# Side-chain substitutions in a minibinder against NAD kinase

The starting design was a 68-residue minibinder of three helices, modelled against NAD kinase from Sulfolobaceae. Its first two helices formed most of the interface.

Target sequence: MKLKIFTKNSPDAIEFSKYVKNLAENLGFKITENDPDVVLVIGGDGTLLRAVKDGIPILGVKFGRRSALLDIRPENIKEALELLQKNKYTIEEYPMLEAKSKNINTIAFNEIAILFNNPETVYGSVNIKERKILFEGDGVLIATPQGSWAWSYSATRVLLHKDINGIEITFINPIIPNIKALIIPQTETILVKLEDKGRTQNVRVISDGEIVGNLISKEDEELTITLSKRKAKILRFFNLIEFDGLFT

Starting binder: SEFSDDDEEILDLASELYSEAFDYQYSNKGISDEDLDELLDKIHNFFVNYFQSGSAEELREIFEEFLD

Folding the sequences together gives this model.
Amino acid sequence: MKLKIFTKNSPDAIEFSKYVKNLAENLGFKITENDPDVVLVIGGDGTLLRAVKDGIPILGVKFGRRSALLDIRPENIKEALELLQKNKYTIEEYPMLEAKSKNINTIAFNEIAILFNNPETVYGSVNIKERKILFEGDGVLIATPQGSWAWSYSATRVLLHKDINGIEITFINPIIPNIKALIIPQTETILVKLEDKGRTQNVRVISDGEIVGNLISKEDEELTITLSKRKAKILRFFNLIEFDGLFT
Amino acid sequence: SEFSDDDEEILDLASELYSEAFDYQYSNKGISDEDLDELLDKIHNFFVNYFQSGSAEELREIFEEFLD
């Protein structure tokens, strides 16, 4: 079995990763950077976001104060690796979003954000089938169910359970509409478009906290967001699952 | 457009703050609804500003204030 070790860039995590590498090799795992069977993540939820988008199964080691999604404590890594070899685990699948424009092609685990580019508002629309929802304000968030527990949570205080097959659309500090959020089926195609307000708009597109490009009036003014065919996959080990409150 | 180590740290800290906010909301323990709203507003506005010109220090200050 081939493992890629993906580690938070901190001295303690890097030192622990060296221990894990030796342990895994002694158990008969192959450590590789290319074409792994499993990605062993050592860090926090931000570290997870860097590793999760390829859809390769994640063994998540919580190396920090707390994590919503990483469930293996460092002291249990040997047992987790042994269970992995015995195929004694389940796979939790998580939906992801794809976002595309002329110049953008990205995937998000938590959310896609369209955010004003200082200090002017975004004037746009969210289009779902025949329905057009005009918005003006700081922007809009499009979140997966697990993403409703992240940035969108701060605006809504509303949480979608993983098994709810929905997408949450949240308006960021809106002037219009007087709607906090909408929940729609994951089967919908979402088109976010810049609308003409007599000025050039240049707004940021942000995928899981990474700026991935801009929408620009008359040049690249539309972003299409759909459910990805690729699922995020996290390994769960029956007797080793420990969560820090968010799903307990 | 590269996801930096600072961006990773910010997402780690934010996830910890969201988890603390949920624990307070769930347990109704040691925080008022007004203080919870203040915490969530600070995190929300941190992200709105971060992608303009923010820094990790602002989020660390929120972390220290609410996670003591």
């Amino acid at each position: 079995m081939k493992l890629k070790i993906f580690t938070k860039n901190s001295p303690d995590a890097i030192e622990f990763s060296k221990y894990v590498k030796n342990l895994a090799e002694n158990l008969g795992f192959k450590i590789t950077e290319n074409d792994p069977d499993v990605v062993l993540v050592i860090g926090g939820d931000g570290t997870l976001l860097r590793a999760v988008k390829d859809g390769i199964p994640i063994l998540g080691v919580k190396f920090g104060r707390r994590s919503a999604l990483l469930d293996i404590r460092p002291e249990n890594i040997k047992e987790a690796l042994e269970l992995l070899q015995k195929n004694k685990y389940t796979i939790e699948e998580y939906p992801m979003l794809e976002a595309k424009s002329k110049n953008i092609n990205t995937i998000a685990f938590n959310e896609i954000a369209i955010l004003f580019n200082n200090p002017e508002t975004v004037y746009g629309s969210v289009n779902i089938k025949e329905r057009k929802i005009l918005f003006e304000g700081d922007g809009v968030l499009i979140a997966t169910p697990q993403g409703s527990w992240a940035w969108s949570y701060s605006a809504t205080r509303v949480l979608l359970h993983k098994d709810i097959n929905g997408i949450e659309i949240t308006f960021i500090n809106p002037i219009i509409p007087n709607i906090k959020a909408l929940i729609i089926p994951q089967t919908e195609t979402i088109l976010v478009k810049l609308e003409d307000k007599g000025r050039t708009q240049n707004v940021r597109v942000i995928s899981d906290g990474e700026i991935v490009g801009n929408l620009i009036s008359k040049e690249d003014e539309e972003l299409t967001i759909t459910l990805s065919k690729r699922k995020a996959k996290i390994l769960r080990f029956f007797n080793l699952i420990e969560f820090d409150g968010l799903f307990t | 457009s590269e996801f930096s180590d600072d961006d990773e740290e910010i997402l780690d800290l934010a996830s910890e703050l969201y988890s603390e906010a949920f624990d307070y909301q769930y347990s109704n323990k040691g925080i008022s609804d007004e203080d919870l709203d203040e915490l969530l507003d600070k995190i929300h506005n941190f992200f709105v500003n971060y992608f303009q010109s923010g820094s990790a220090e602002e989020l660390r200050e929120i972390f220290e204030e609410f996670l003591d």

Helix 1 presented acidic side chains to target Lys8, Arg50, Arg65 and Arg66, and aromatic ones to the surface around target Trp149. Helix 2 ran from target Arg157 past Trp151, placing binder Phe51 among largely nonpolar residues.

All structures and binding outcomes here were computed, and none was tested by experiment. Each variant was built on and compared with the reference, the best design up to that point.

## Asp7Gly + Leu11Asp + Phe22Tyr

This variant was predicted to impair binding severely, and no reliable pose emerged. Binder Leu11 had rested on target Leu49, and Phe22 on target Trp149, Leu159 and Leu246. Adding polarity at these nonpolar contacts may have been costly, and glycine can destabilize a helix.

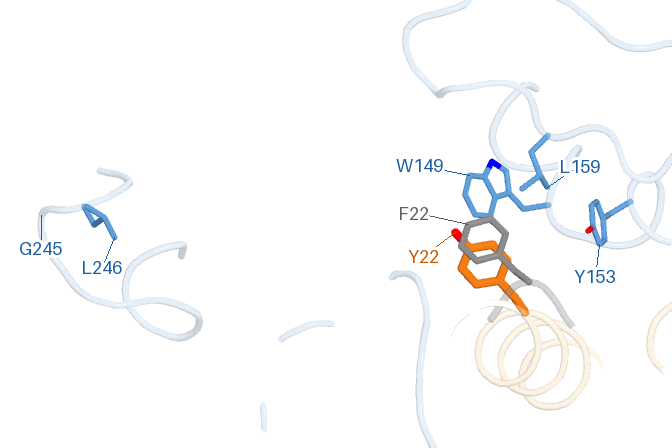
Phe22Tyr near target Trp149, Leu159 and Leu246, with the old side chain gray, the new one orange and target residues blue. Dashes in these pictures mark polar contacts in a single prediction; some don't hold up in repeat predictions, and the text doesn't count them.

## Leu36Arg + His44Asn

The pair was predicted to improve binding greatly and became the reference. Binder Asn44 kept histidine's hydrogen bond to target Trp151, lost the one to Ser154, and packed against Ser154 and Ala155. Arg36 gave up leucine's contact with target Arg157, which binder Asp37 engaged more fully. The smaller amide may have fitted better, but neither substitution was tested alone.

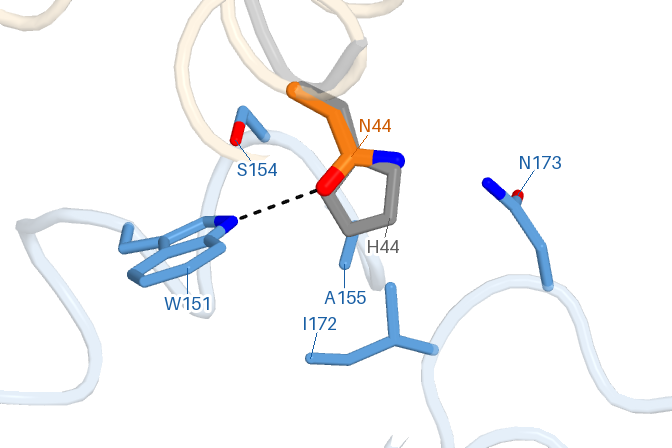
His44Asn beside target Trp151, Ser154 and Ala155.

## Leu11Gln + Asp12Phe + Ile43Tyr

The calculation strongly disfavored this combination and could not place it with confidence. Binder Asp12 had formed a salt bridge with target Lys8 and hydrogen bonds to the backbone of target Asp45 and Gly46, which a phenyl ring cannot do. Leu11 again became polar, while tyrosine may have crowded target Ser154.

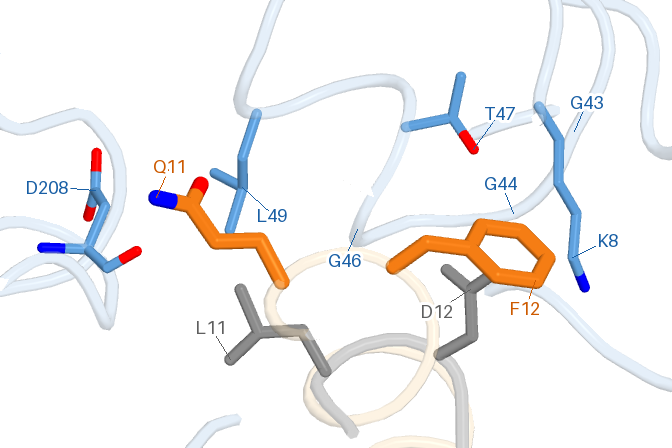
Asp12Phe and Leu11Gln, laid onto the earlier design's pose, near target Lys8, Gly46 and Leu49.

## Leu17Met + Phe51Thr

These substitutions were expected to hurt binding considerably. Binder Phe51 had touched target Leu115, Trp151, Ile206, Gly209 and Ile211; threonine packed only against Ile211 and hydrogen-bonded to target Arg204. Position 17 had no persistent contact either way, so the lost ring seemed the likelier cause.

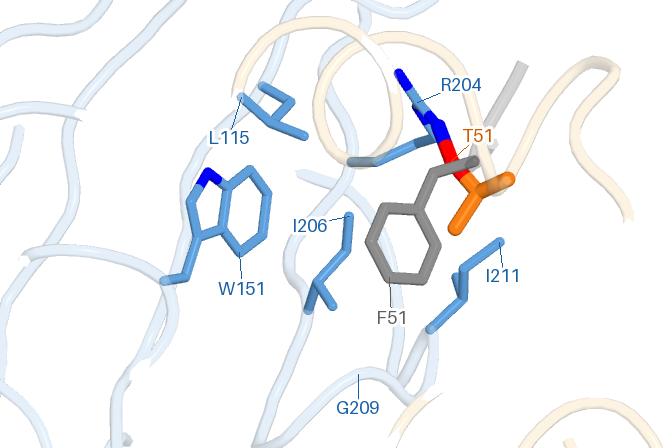
Phe51Thr among target Leu115, Trp151, Arg204, Ile206 and Ile211.

## Ser19Pro + Asp23Asn

Predicted binding was much weaker, with no dependable pose. Binder Ser19 had lain against target Arg66, and Asp23 had formed a salt bridge with it. Asparagine removed that charge, and proline probably distorted helix 1.

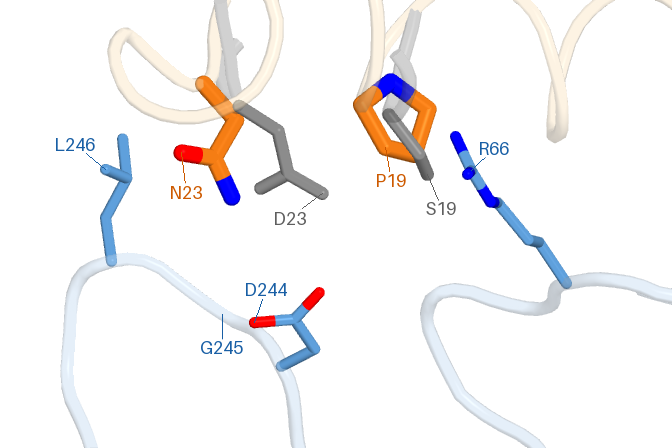
Ser19Pro and Asp23Asn near target Arg66.

## Asp7Leu + Glu16Ser

This pair was heavily disfavored by the calculation. Binder Leu7 gained packing against target Gly209 and Glu210, but Ser16 lost glutamate's salt bridge to target Arg65 and only grazed Arg66. Removing acidic groups may have cost more than the new packing returned.

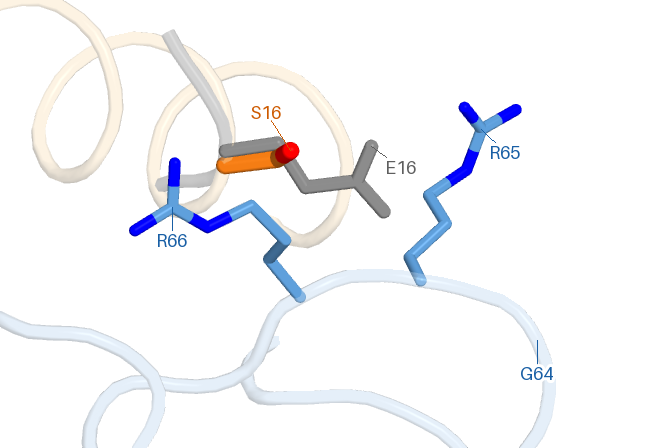
Glu16Ser beside target Arg65 and Arg66.

## Ser4Thr + Tyr18His

The variant was predicted to bind more tightly and replaced the reference. Binder His18 gave up tyrosine's packing on target Trp151, but kept a hydrogen bond to Ser154 and added one to the backbone of Ala150. A smaller polar ring plausibly suited this site. Position 4 made no lasting contact, although an indirect contribution remained possible.

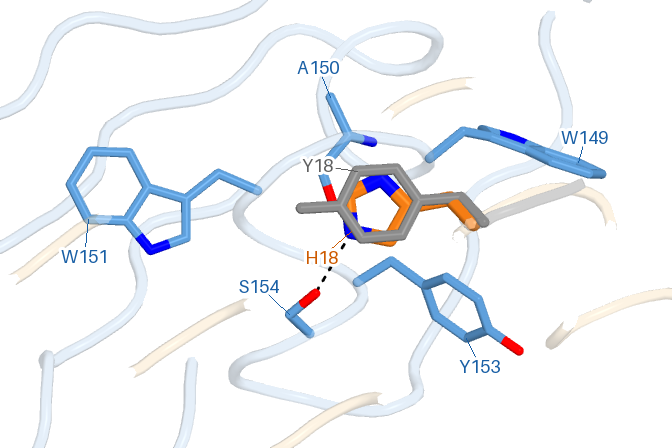
Tyr18His among target Ala150, Trp151, Tyr153 and Ser154.

## Ala14Arg + Ser19Phe + Phe47Met

Together these were expected to help binding, and all were carried forward. Binder Ser19 had only brushed target Arg66, whereas Phe19 packed against Arg66, Ser67, Ala68, Trp149, Asp244 and Leu246. Binder Arg14 newly reached target Ala150 and Trp151, and Met47 preserved the contact with Trp151. Filling unused space probably helped, though the credit could not be divided.

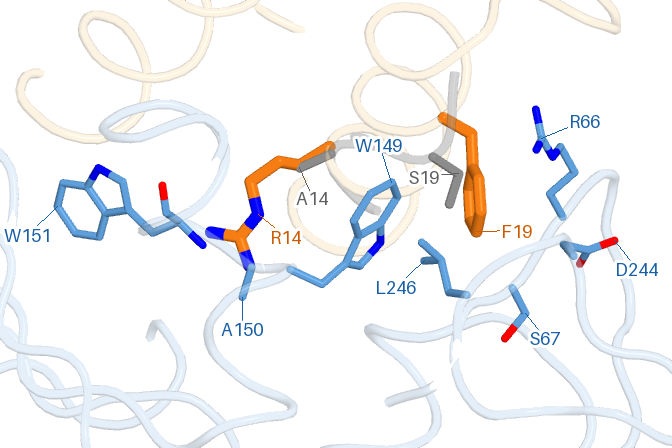
Ser19Phe and Ala14Arg near target Arg66, Trp149, Ala150, Trp151 and Leu246.

## Phe19Tyr + Ser27Glu + Phe51Val

This set was predicted to impair binding. Binder Tyr19 gained a hydrogen bond to the backbone of target Asp244 but lost Leu246. Val51 retained target Trp151, Ile206 and Ile211 while losing Leu115, Gly209 and Arg204, and position 27 stayed clear of the target. Reduced packing offered a plausible explanation.

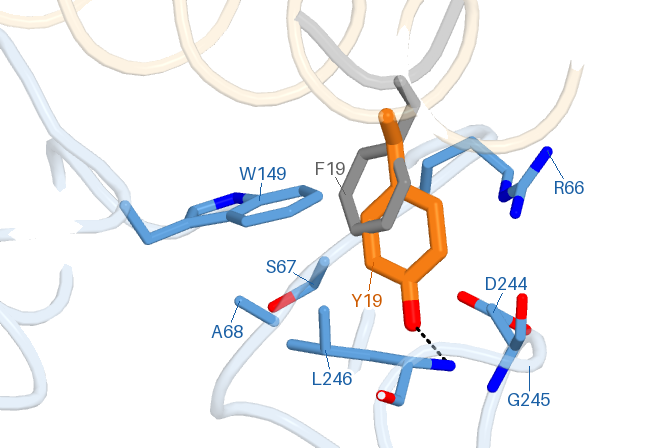
Phe19Tyr near target Arg66, Trp149, Asp244 and Leu246.

## Phe51Thr + Gln52Phe

The calculation disfavored this pair. Binder Thr51 only skimmed the surface that phenylalanine had covered. Phe52 lost glutamine's hydrogen bond to the backbone of target Asn117 and found no steady partner, so the neighboring ring apparently could not stand in for Phe51.

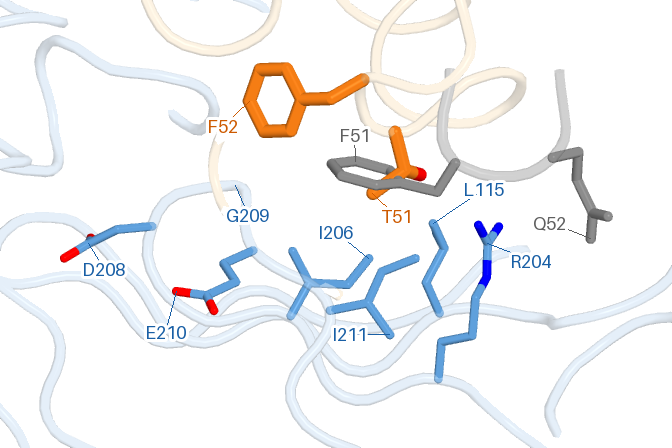
Phe51Thr and Gln52Phe near target Leu115, Arg204, Ile206 and Ile211.

## Glu20Asp + Gln52Phe

Weaker binding was predicted for this variant. Binder Asp20 gained a salt bridge to target Arg65, and Phe52 packed against target Phe116, Asn117 and Asn118. These added contacts did not explain the decline, although glutamine's hydrogen bond was again missing.

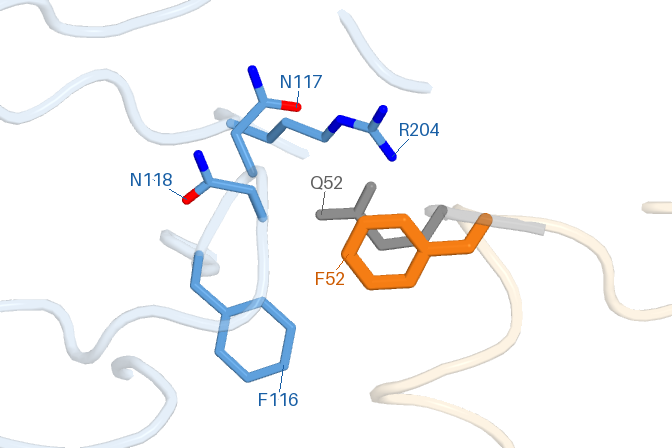
Gln52Phe beside target Phe116, Asn117 and Asn118.

## Phe22Ile + Gln52Phe

These substitutions were expected to hurt. Binder Ile22 kept target Leu246 but exchanged Trp149 for Tyr153, giving up an aromatic pairing. Phe52 packed around target Asn117 without the hydrogen bond. Its presence in three disfavored variants suggested that glutamine suited this polar site better, though it was never changed alone.

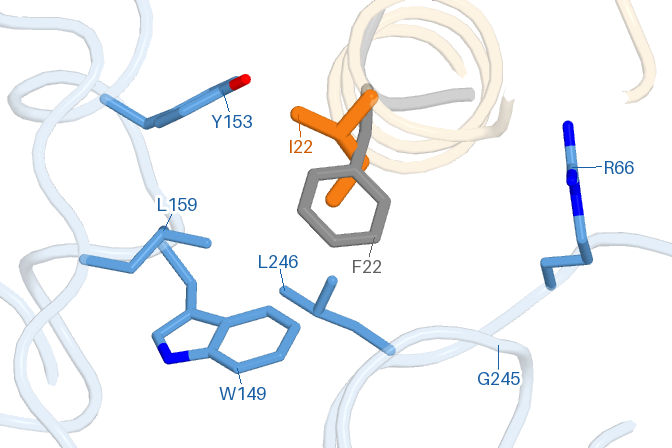
Phe22Ile near target Trp149, Tyr153 and Leu246.

## Ser1Glu + Glu16Tyr

A large loss of binding was predicted. Binder Ser1 had hydrogen-bonded to the backbone of target Ile211; glutamate lost that attachment and brought a negative charge near target Glu210. Binder Tyr16 lost contact with target Arg65 and scarcely reached Arg66. Either change could have contributed.

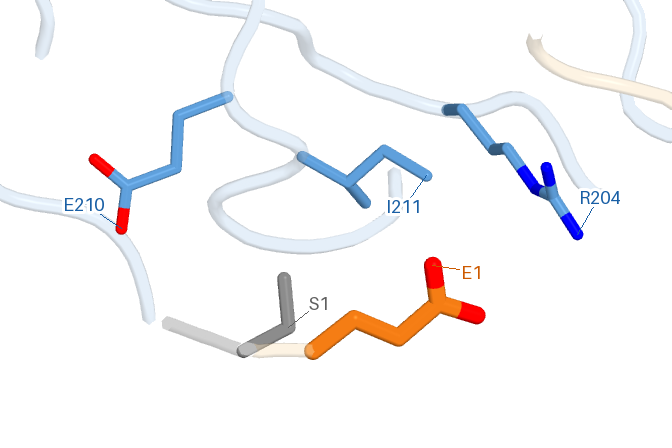
Ser1Glu beside target Glu210 and Ile211.

## Leu40Gln + Leu67Ala

The variant was predicted to bind more weakly. Binder Gln40 kept leucine's contacts with target Tyr153, Ser154 and Arg157 and added a hydrogen bond to Ser154, while Ala67 lost a marginal contact with target Arg65. The contacts gave no clear explanation, though burying an amide can cost more than its hydrogen bond repays.

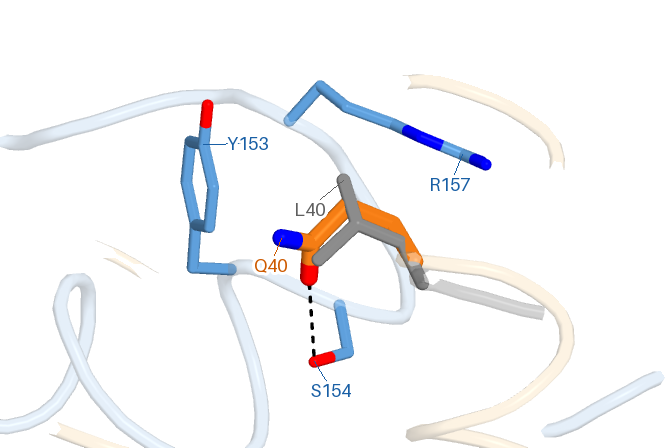
Leu40Gln against target Tyr153, Ser154 and Arg157.

## Asp5His + Phe51Glu

This combination was expected to hurt binding badly. Binder His5 traded a salt bridge with target Arg50 for a hydrogen bond and lost its hydrogen bond to target Asn9. Glu51 retained only target Ile211; a carboxylate was probably a poor match for this nonpolar patch.

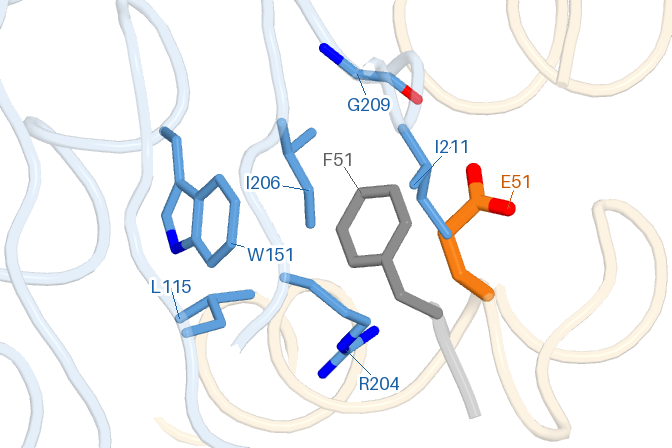
Phe51Glu among target Leu115, Trp151, Ile206 and Ile211.

## Glu16Trp + Phe51Thr

The calculation favored the reference over this variant. Binder Trp16 packed against target Arg65, as glutamate had, but without the complementary charge. Thr51 hydrogen-bonded to target Arg204 and touched Ile206 and Ile211, yet lost Leu115 and Trp151, again suggesting that threonine was too small.

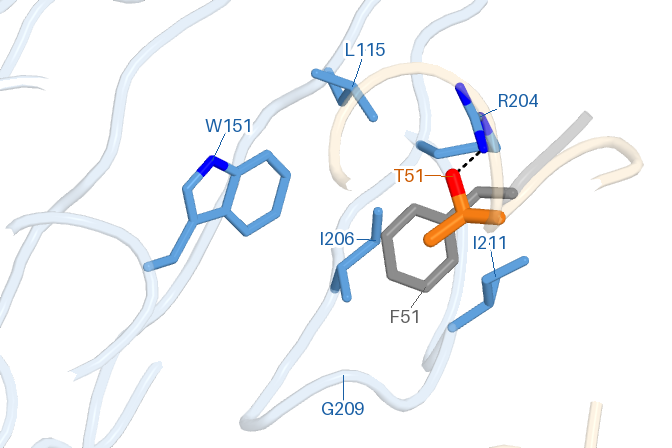
Phe51Thr near target Leu115, Trp151, Arg204, Ile206 and Ile211.

## The resulting design

The best design combined Leu36Arg + His44Asn, Ser4Thr + Tyr18His and Ala14Arg + Ser19Phe + Phe47Met. Its interface was modelled with confidence, and it was predicted to bind much more tightly than the starting design.

Final binder: SEFTDDDEEILDLRSELHFEAFDYQYSNKGISDEDRDELLDKINNFMVNYFQSGSAEELREIFEEFLD

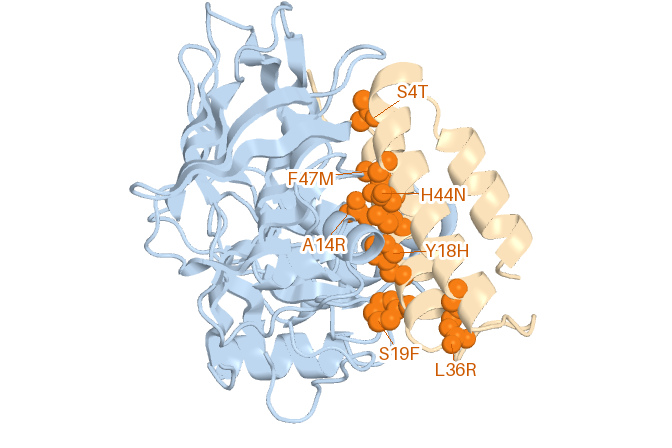
The final complex, with the target pale blue, the binder pale orange and side chains differing from the start as orange spheres.

## What the predictions favored

Because substitutions came in groups, preferences at single positions remained inferences. The most repeated was for binder Phe51 against target Leu115, Trp151, Ile206 and Ile211: every variant with a smaller or charged replacement was disfavored. The predictions also favored Phe19 and Phe22 against target Trp149 and Leu246, and leucine at binder position 40.

Along target residues 149 to 155, the favored design used compact hydrogen-bonding side chains, His18 and Asn44, with Arg14 and Met47 packing on target Trp151. Its acidic residues Asp5, Glu8, Asp12, Glu16, Asp23 and Asp37 faced the target's lysine and arginines, while Ser1 and Gln52 bonded to target backbone.

The calculations argued against removing those acids where tested, introducing proline into helix 1, making binder Leu11 polar, or exchanging Gln52 for phenylalanine. An extra hydrogen bond or salt bridge did not by itself ensure better predicted binding.